# Editing a nanobody against a Marinobacter ComF family protein

Target, a ComF family protein from Marinobacter: MKHPPAFDSSFIPWRYQYPLDGMIGRYKYRGQRKFGRPLIADFADLVQKARLDGAIAMPEVLVPAPMDARRRRQRGFNQAQDIAETIASALDLPVANGLVRRVRRVRSQRELNREARLANLRGVFEVIPPVPERIAIVDDVVTTGATVRVLSSALREAGARDIQVWALARTPG

Starting binder, a 115-residue nanobody: QVQLVESGGGLVQAGGSLRLSCAASGFIYRFAFTAWYRQAPGKEREWVAAIFNSSGSTKYADSVKGRFTISRDNAKNTVYLQMNSLKPEDTAVYYCYVNGSTEYWGQGTQVTVSA

This is the structural model for those sequences.
């Protein structure tokens, strides 16, 4: 293996295609949380079943993928946050907010302190200590995987040892 | 409304010890960790120590490793920071922090370490 994986495992049960793409799209772009509730509830049930079956290892915390600040203001909420909170309730796991912040390219070009320089090699995320060892990153849709790989690398450099990615859907391959 | 109340700060000579306490006024469900941060005059607030709720594991900033110990007494709903071998550089306001879906900060307690 020439390049070790940035994260250790994933749980992404659905494909982002018809009819699911319309369902997630309504939830994602309209800001109406009620459209996502049945889908997120189904996802939480699948995660809980996978836990009970031993198919996934339990993380210590859930970490919602950060949303761009401009898009956050436009939508009024973070879909990854909503998904993470629903799973947290179903699995009795905490959500760890504030560990990861999306930084602009101008800020990433500034001289950062020593610890932050390694995270800056990714150019997108700043990780704020402390970081738990066992984490599941939560997102709504994984496309190329680039975002979750960069985020995973930053969290690992900050002390995470077991990183999972949980998402509703991935784009078809 | 949950509040975090720190106590145990004060004036101590270099080489001495203090134990800080952080008591929560109510129950906090599904939190990720409790941590101590500190802020010296004119400096940014910095992380000092943490205890993770699920695993009970602890982590420390490099500047305090081997000198500070974080611990938890679940019966008293209280987290402690035992600070040994104190240095003047440890002088700061120390804040208790709980991370979860809701983040809670205490009001801080002053620690002053004289030469």
């Amino acid at each position: 293996m020439k390049h070790p994986p940035a994260f250790d495992s994933s749980f992404i049960p659905w494909r982002y295609q018809y009819p699911l793409d319309g369902m997630i799209g309504r939830y994602k772009y309209r800001g109406q949380r009620k459209f996502g509730r049945p889908l997120i509830a189904d996802f939480a049930d699948l995660v809980q079943k996978a836990r009970l079956d031993g198919a996934i290892a339990m993380p210590e915390v859930l970490v919602p993928a950060p949303m761009d600040a401009r898009r956050r203001r436009q939508r009024g909420f973070n879909q990854a946050q909503d998904i993470a909170e629903t799973i947290a309730s179903a699995l009795d796991l905490p959500v760890a907010n504030g560990l990861v912040r999306r930084v602009r390219r101008v800020r990433s070009q500034r001289e950062l302190n020593r610890e932050a320089r390694l995270a800056n090699l990714r150019g997108v995320f700043e990780v704020i200590p402390p970081v738990p060892e066992r984490i599941a990153i939560v997102d709504d849709v994984v496309t190329t995987g680039a975002t979750v790989r960069v985020l995973s690398s930053a969290l690992r450099e900050a002390g995470a040892r077991d990183i999972q990615v949980w998402a509703l859907a991935r784009t078809p391959g | 409304q949950v509040q975090l109340v720190e106590s145990g700060g004060g004036l101590v000579q270099a080489g001495g010890s203090l134990r800080l306490s952080c008591a929560a006024s109510g129950f906090i469900y599904r939190f990720a960790f409790t941590a101590w941060y500190r802020q010296a005059p004119g400096k940014e607030r910095e992380w000092v120590a943490a205890i993770f709720n699920s695993s009970g594991s602890t982590k420390y900033a490099d500047s305090v490793k081997g000198r500070f110990t974080i611990s938890r007494d679940n019966a008293k709903n209280t987290v402690y920071l035992q600070m040994n071998s104190l240095k003047p550089e440890d002088t700061a306001v120390y804040y208790c922090y709980v991370n979860g879906s809701t983040e809670y900060w205490g009001q801080g307690t002053q620690v002053t370490v004289s030469a």

The site was mostly loop, spanning target residues Asp92 to Leu99 and Pro129 to Glu133, with Glu60 and Glu85 nearby. The binder's CDR1 and CDR3 met the first stretch, while CDR2, Phe33 and the framework residues Tyr37 and Trp47 met the proline-rich second. Numbering runs sequentially along each chain and follows no antibody scheme.

Every structure and binding effect described here was computed, and none was measured. Each candidate carried one edit and was compared with the reference, the best design up to that point.

## Ser55Phe

Ser55Phe, in CDR2, lowered predicted affinity relative to the starting design. The serine had hydrogen-bonded to the target's Glu60, whereas the ring lay against Glu60 and Arg134. Binder residues Arg30 and Ser54 gained contacts, but Ser101 lost a backbone hydrogen bond to target Asn97. A greasy ring was probably a poor partner for charged neighbours.

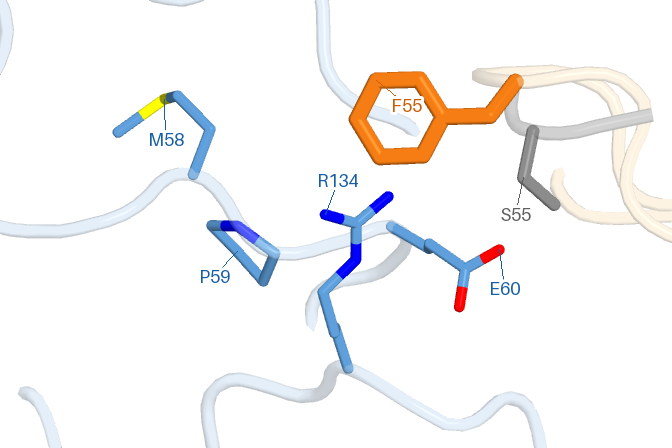
Ser55Phe near target Glu60 and Arg134, with the old side chain gray, the new one orange and target residues blue. Throughout, dashed lines are the polar contacts of just the one model drawn; the text counts only contacts that most of the models share.

## Ser54Asp

Next door, Ser54Asp gave a predicted gain and became the reference. The serine had only grazed the target's Glu60. Aspartate rested against that residue and formed a salt bridge with target Arg134. The fuller contact and the ion pair apparently outweighed the cost of bringing like charges together.

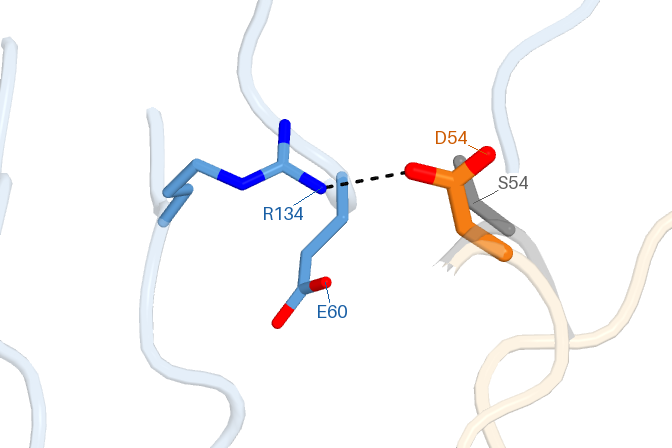
Ser54Asp with target Glu60 and Arg134.

## Gly100Asp

Predicted affinity was much lower with Gly100Asp, in CDR3. The glycine's backbone had hydrogen-bonded to target Asn97, but aspartate merely brushed Val95, Ala96 and Asn97. Binder Ser101 also lost its bond to target Glu85, although Ser55 gained one to Glu60. A side chain here may have kept the two backbones from approaching closely.

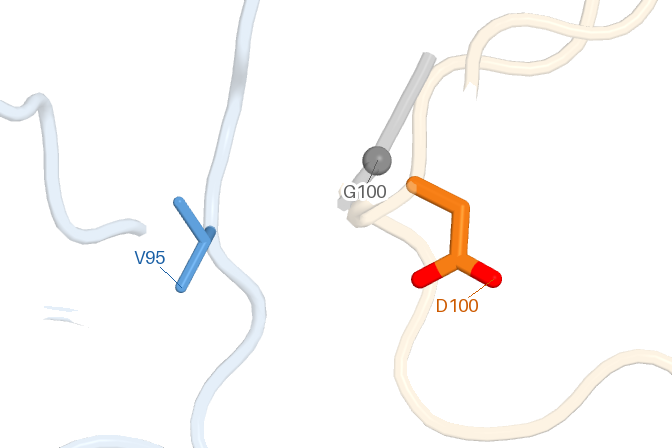
Gly100Asp beside target Val95.

## Gly100Tyr

Gly100Tyr brought a large predicted loss. Where glycine had bonded to target Asn97, the model could not place this candidate reliably, so there were no new contacts to interpret. Taken with the aspartate, it suggested that the position needed glycine's small size or its backbone freedom.

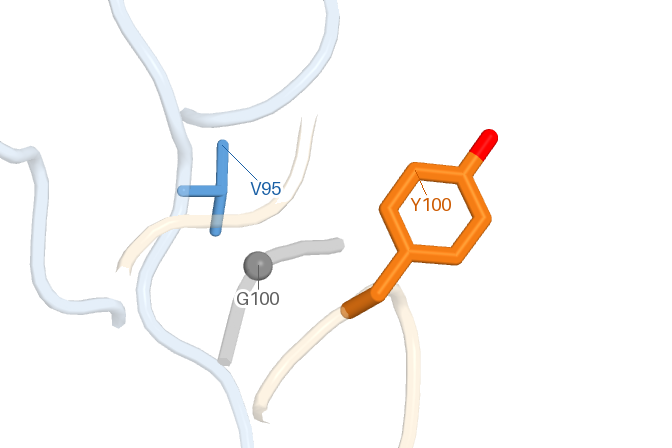
Gly100Tyr beside target Val95.

## Ser55Ile

With Ser55Ile, predicted affinity fell sharply. In this reference the serine made only glancing contact with target Glu60, and the isoleucine candidate gave no trustworthy binding geometry. The contacts therefore did not explain the loss, though both hydrophobic replacements at this position had fared worse than serine.

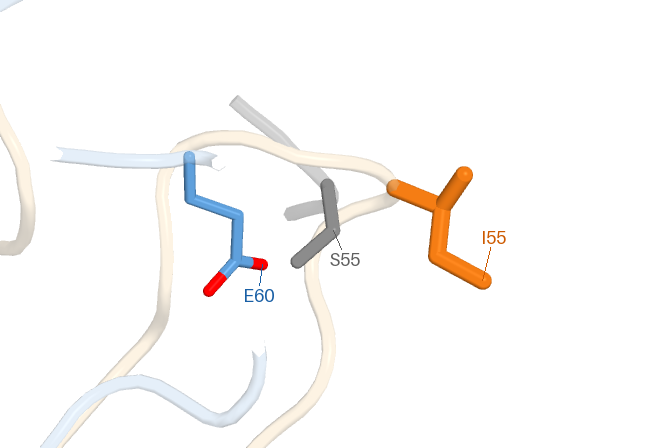
Ser55Ile near target Glu60.

## Glu103Arg

Glu103Arg, in CDR3, raised predicted affinity and was carried forward alongside Asp54. The glutamate had only skimmed target Asn97 and Gly98, while arginine settled against Asn97. No salt bridge appeared. The benefit could have come from the closer contact or from removing a negative charge opposite a site with several acidic residues.

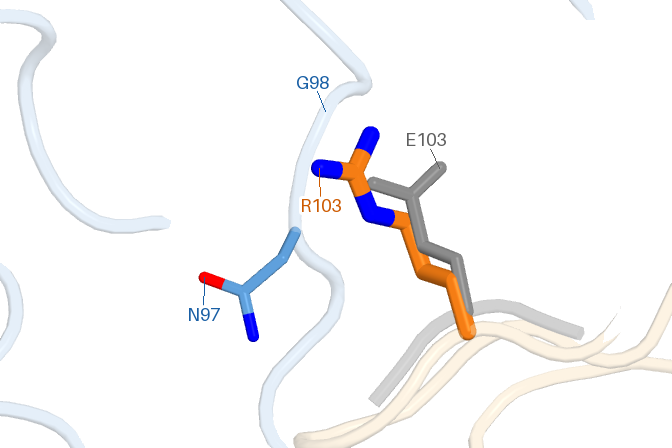
Glu103Arg with target Asn97 and Gly98.

## Ser57Lys

The CDR2 edit Ser57Lys produced a predicted loss. Serine had made no lasting contact with the target, whereas lysine reached Glu133 and formed a salt bridge. The contacts alone did not account for this result. An exposed ion pair may repay too little of the cost of stripping away water and immobilizing a long side chain.

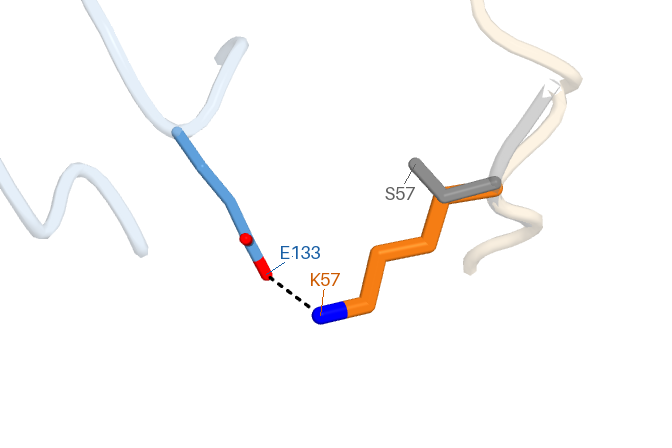
Ser57Lys with target Glu133.

## Arg30Glu

Reversing a CDR1 charge with Arg30Glu left predicted affinity lower. Arginine had lain along target Asp92 and Leu93 and hydrogen-bonded to the Leu93 backbone. Glutamate kept only a faint contact with Pro94, though binder Ser55 gained a bond to target Glu60. A shorter, acidic side chain could not donate arginine's hydrogen bond and was probably repelled by Asp92.

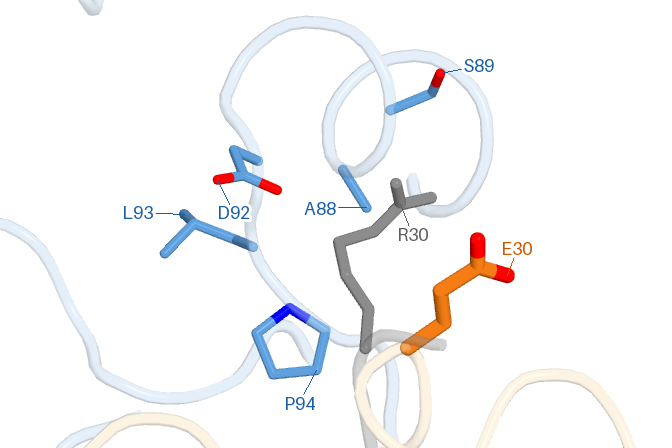
Arg30Glu with target Ala88, Ser89, Asp92, Leu93 and Pro94.

## Ala32Val

Ala32Val, also in CDR1, caused a large predicted loss. Alanine had nestled among target Val61, Pro94 and Ala96. Valine kept Val61 and Pro94 but exchanged Ala96 for Pro132. Binder Arg30 gained a bond to the target's Ala88 backbone, while in CDR3 Asn99 lost contact with Ala96 and Ser101 with Glu85. The extra bulk seemed to disturb how neighbouring loops sat.

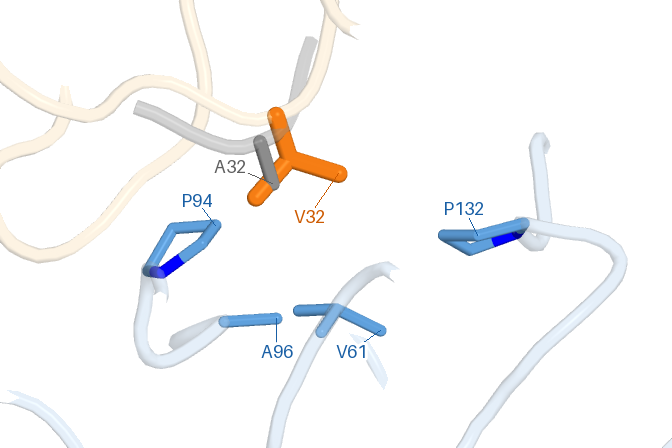
Ala32Val among target Val61, Pro94, Ala96 and Pro132.

## Phe52Tyr

Predicted affinity dropped steeply with Phe52Tyr, in CDR2. Phenylalanine had covered target Pro130, Val131 and Pro132. Tyrosine added a hydrogen bond to the Val131 backbone but gave up Pro130, and binder Ala32 lost target Ala96. Accommodating the hydroxyl probably pulled the ring out of a good nonpolar fit.

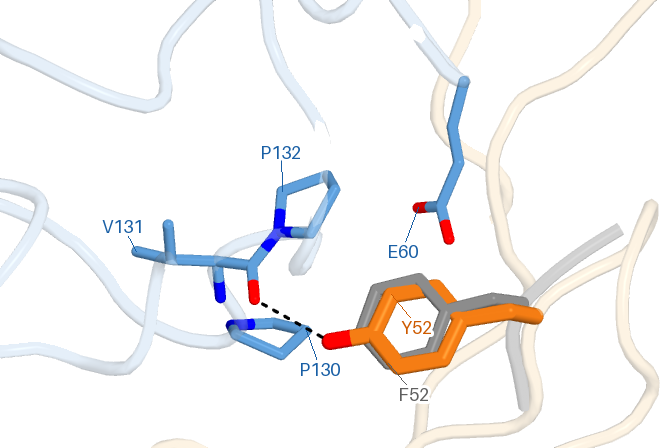
Phe52Tyr with target Glu60, Pro130, Val131 and Pro132.

## Arg103Tyr

Arg103Tyr came out with lower predicted affinity. Tyrosine lay against target Asn97 as arginine had, but binder Ser101 no longer hydrogen-bonded to target Glu85. Contact with Asn97 was evidently not enough, and a rigid ring may have suited this part of CDR3 less well than a flexible polar chain.

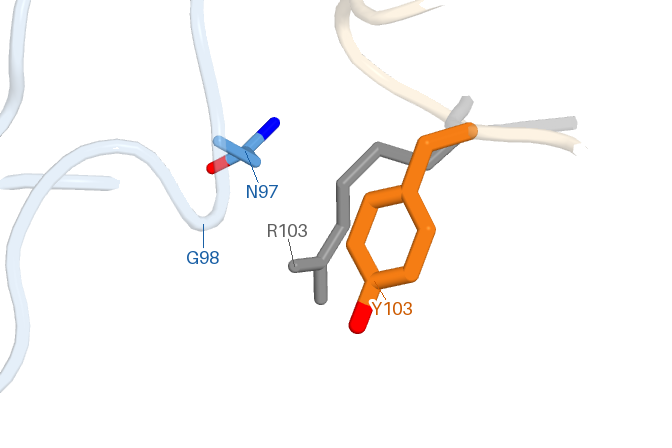
Arg103Tyr with target Asn97 and Gly98.

## Phe33Trp

Enlarging a CDR1 ring with Phe33Trp led to much lower predicted affinity. Phenylalanine had bridged target Leu99 and Pro130. Tryptophan touched Ala96 and Pro130 instead, and the nanobody shifted on the target. Binder Asn53 and Ser57 picked up bonds to Glu60, but Ala32 lost Ala96 and Ser101 lost its bonds to Glu85 and Asn97. The indole was probably too large for the original arrangement.

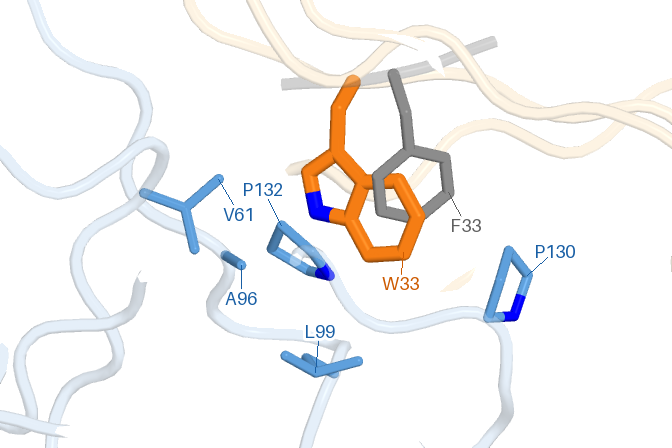
Phe33Trp among target Val61, Ala96, Leu99, Pro130 and Pro132.

## Asp54Val

Asp54Val yielded a predicted gain and became the reference, with Arg103 retained. Aspartate had paired with target Arg134 while sitting close to the like-charged Glu60. Valine gave up the salt bridge and rested against Glu60 and Pro94, and binder Ser55 regained its hydrogen bond to Glu60. Added nonpolar contact and relief of repulsion were plausibly worth more than the ion pair.

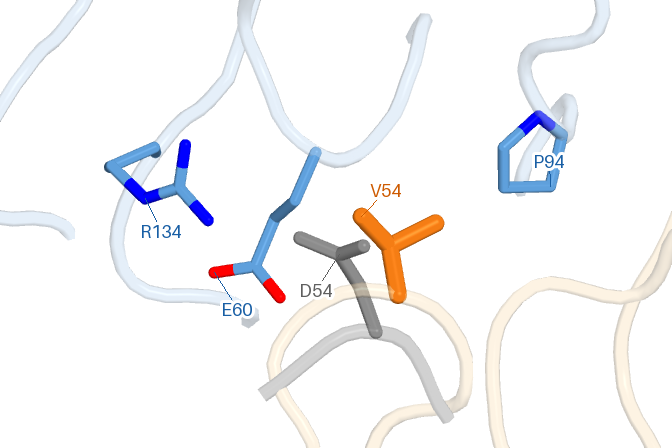
Asp54Val with target Glu60, Pro94 and Arg134.

## Tyr29Pro

Tyr29Pro, in CDR1, left predicted affinity essentially unchanged and was not kept. Neither residue made persistent contact with the target. The loop seemed to tolerate proline's constrained backbone at a position that contributed little to the interface.

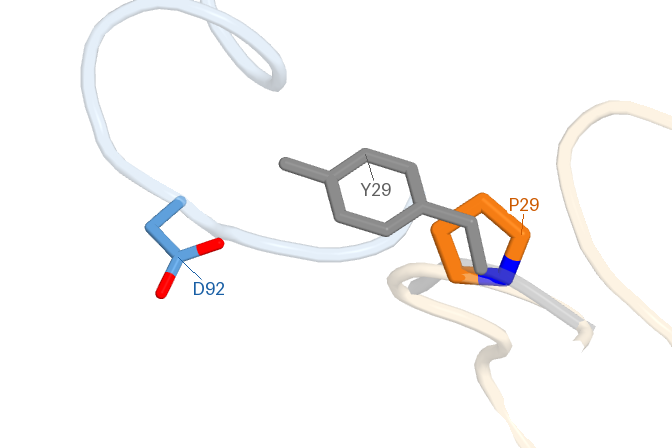
Tyr29Pro near target Asp92.

## Ala32Leu

A predicted loss followed Ala32Leu. Like valine, leucine kept target Val61 and Pro94 and traded Ala96 for Pro132. Binder Tyr29 and Arg30 gained hydrogen bonds, but Phe33 lost target Leu99, Tyr37 its bond to Pro129, and Val54 its contact with Pro94. Leucine's penalty was milder than valine's, albeit against a different reference, so shape may have mattered as well as size. Neither matched alanine.

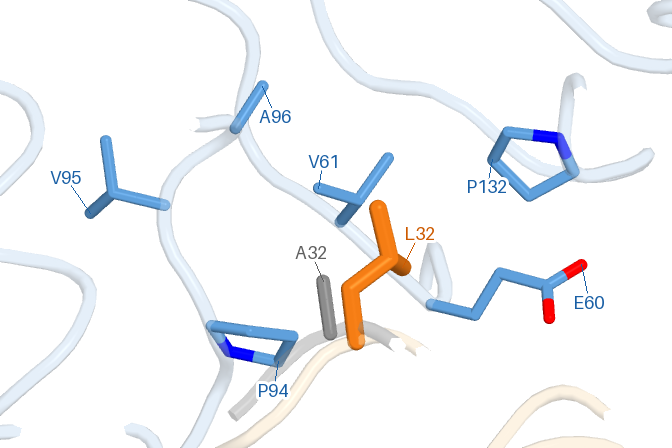
Ala32Leu among target Glu60, Val61, Pro94, Val95, Ala96 and Pro132.

## Arg103Gln

Predicted affinity held about level with Arg103Gln, and the reference kept its arginine. Glutamine replaced arginine's side-on contact with target Asn97 by a hydrogen bond to that residue's backbone. The backbone bonds of binder Gly100 and Ser101 rearranged, and Ala32 lost target Val61. Positive charge thus appeared dispensable here, provided a flexible, polar, non-acidic side chain still reached Asn97.

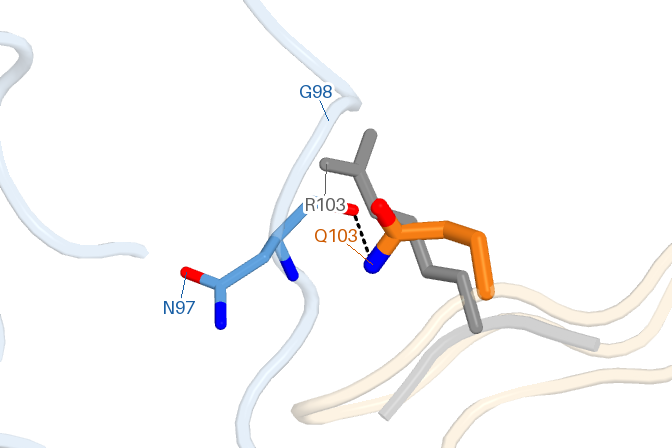
Arg103Gln with target Asn97 and Gly98.

## The final design

The best design overall was: QVQLVESGGGLVQAGGSLRLSCAASGFIYRFAFTAWYRQAPGKEREWVAAIFNVSGSTKYADSVKGRFTISRDNAKNTVYLQMNSLKPEDTAVYYCYVNGSTRYWGQGTQVTVSA

It differed from the start by Ser54Val, reached by way of aspartate, and Glu103Arg. Its predicted affinity was much higher than that of the starting nanobody, and its interface was modelled with confidence.

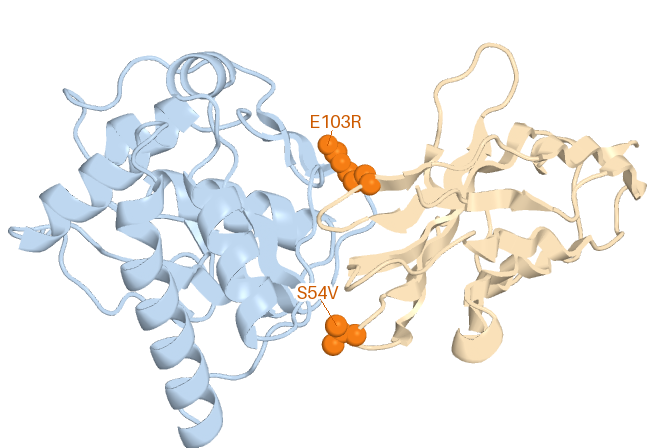
The final complex, with the target pale blue, the binder pale orange and the side chains that differ from the start as orange spheres.

## What this target wants from a binder

The predictions favored a closely fitted nonpolar centre: binder Ala32 against target Val61, Pro94 and Ala96, Phe33 across Leu99 and Pro130, and Phe52 along Pro130 to Pro132. Binder Tyr37, Trp47, Ala50, Lys59 and Asn99 also contacted the target, but were never varied.

Around that centre, the predictions favored arginine at binder position 30 beside target Asp92 and Leu93, and glycine at 100, with its backbone bonded to Asn97 and the neighbouring Ser101 reaching Glu85. Near target Glu60, they preferred a compact hydrophobic residue at 54 and a small polar one at 55. At 103, arginine and glutamine served about equally.

They disfavored larger side chains at 32, 33, 52 and 100, hydrophobic ones at 55, acidic ones at 30 and 103, tyrosine at 103 and lysine at 57. A new salt bridge or hydrogen bond was no guarantee of a predicted gain, especially when it came at the expense of the existing fit.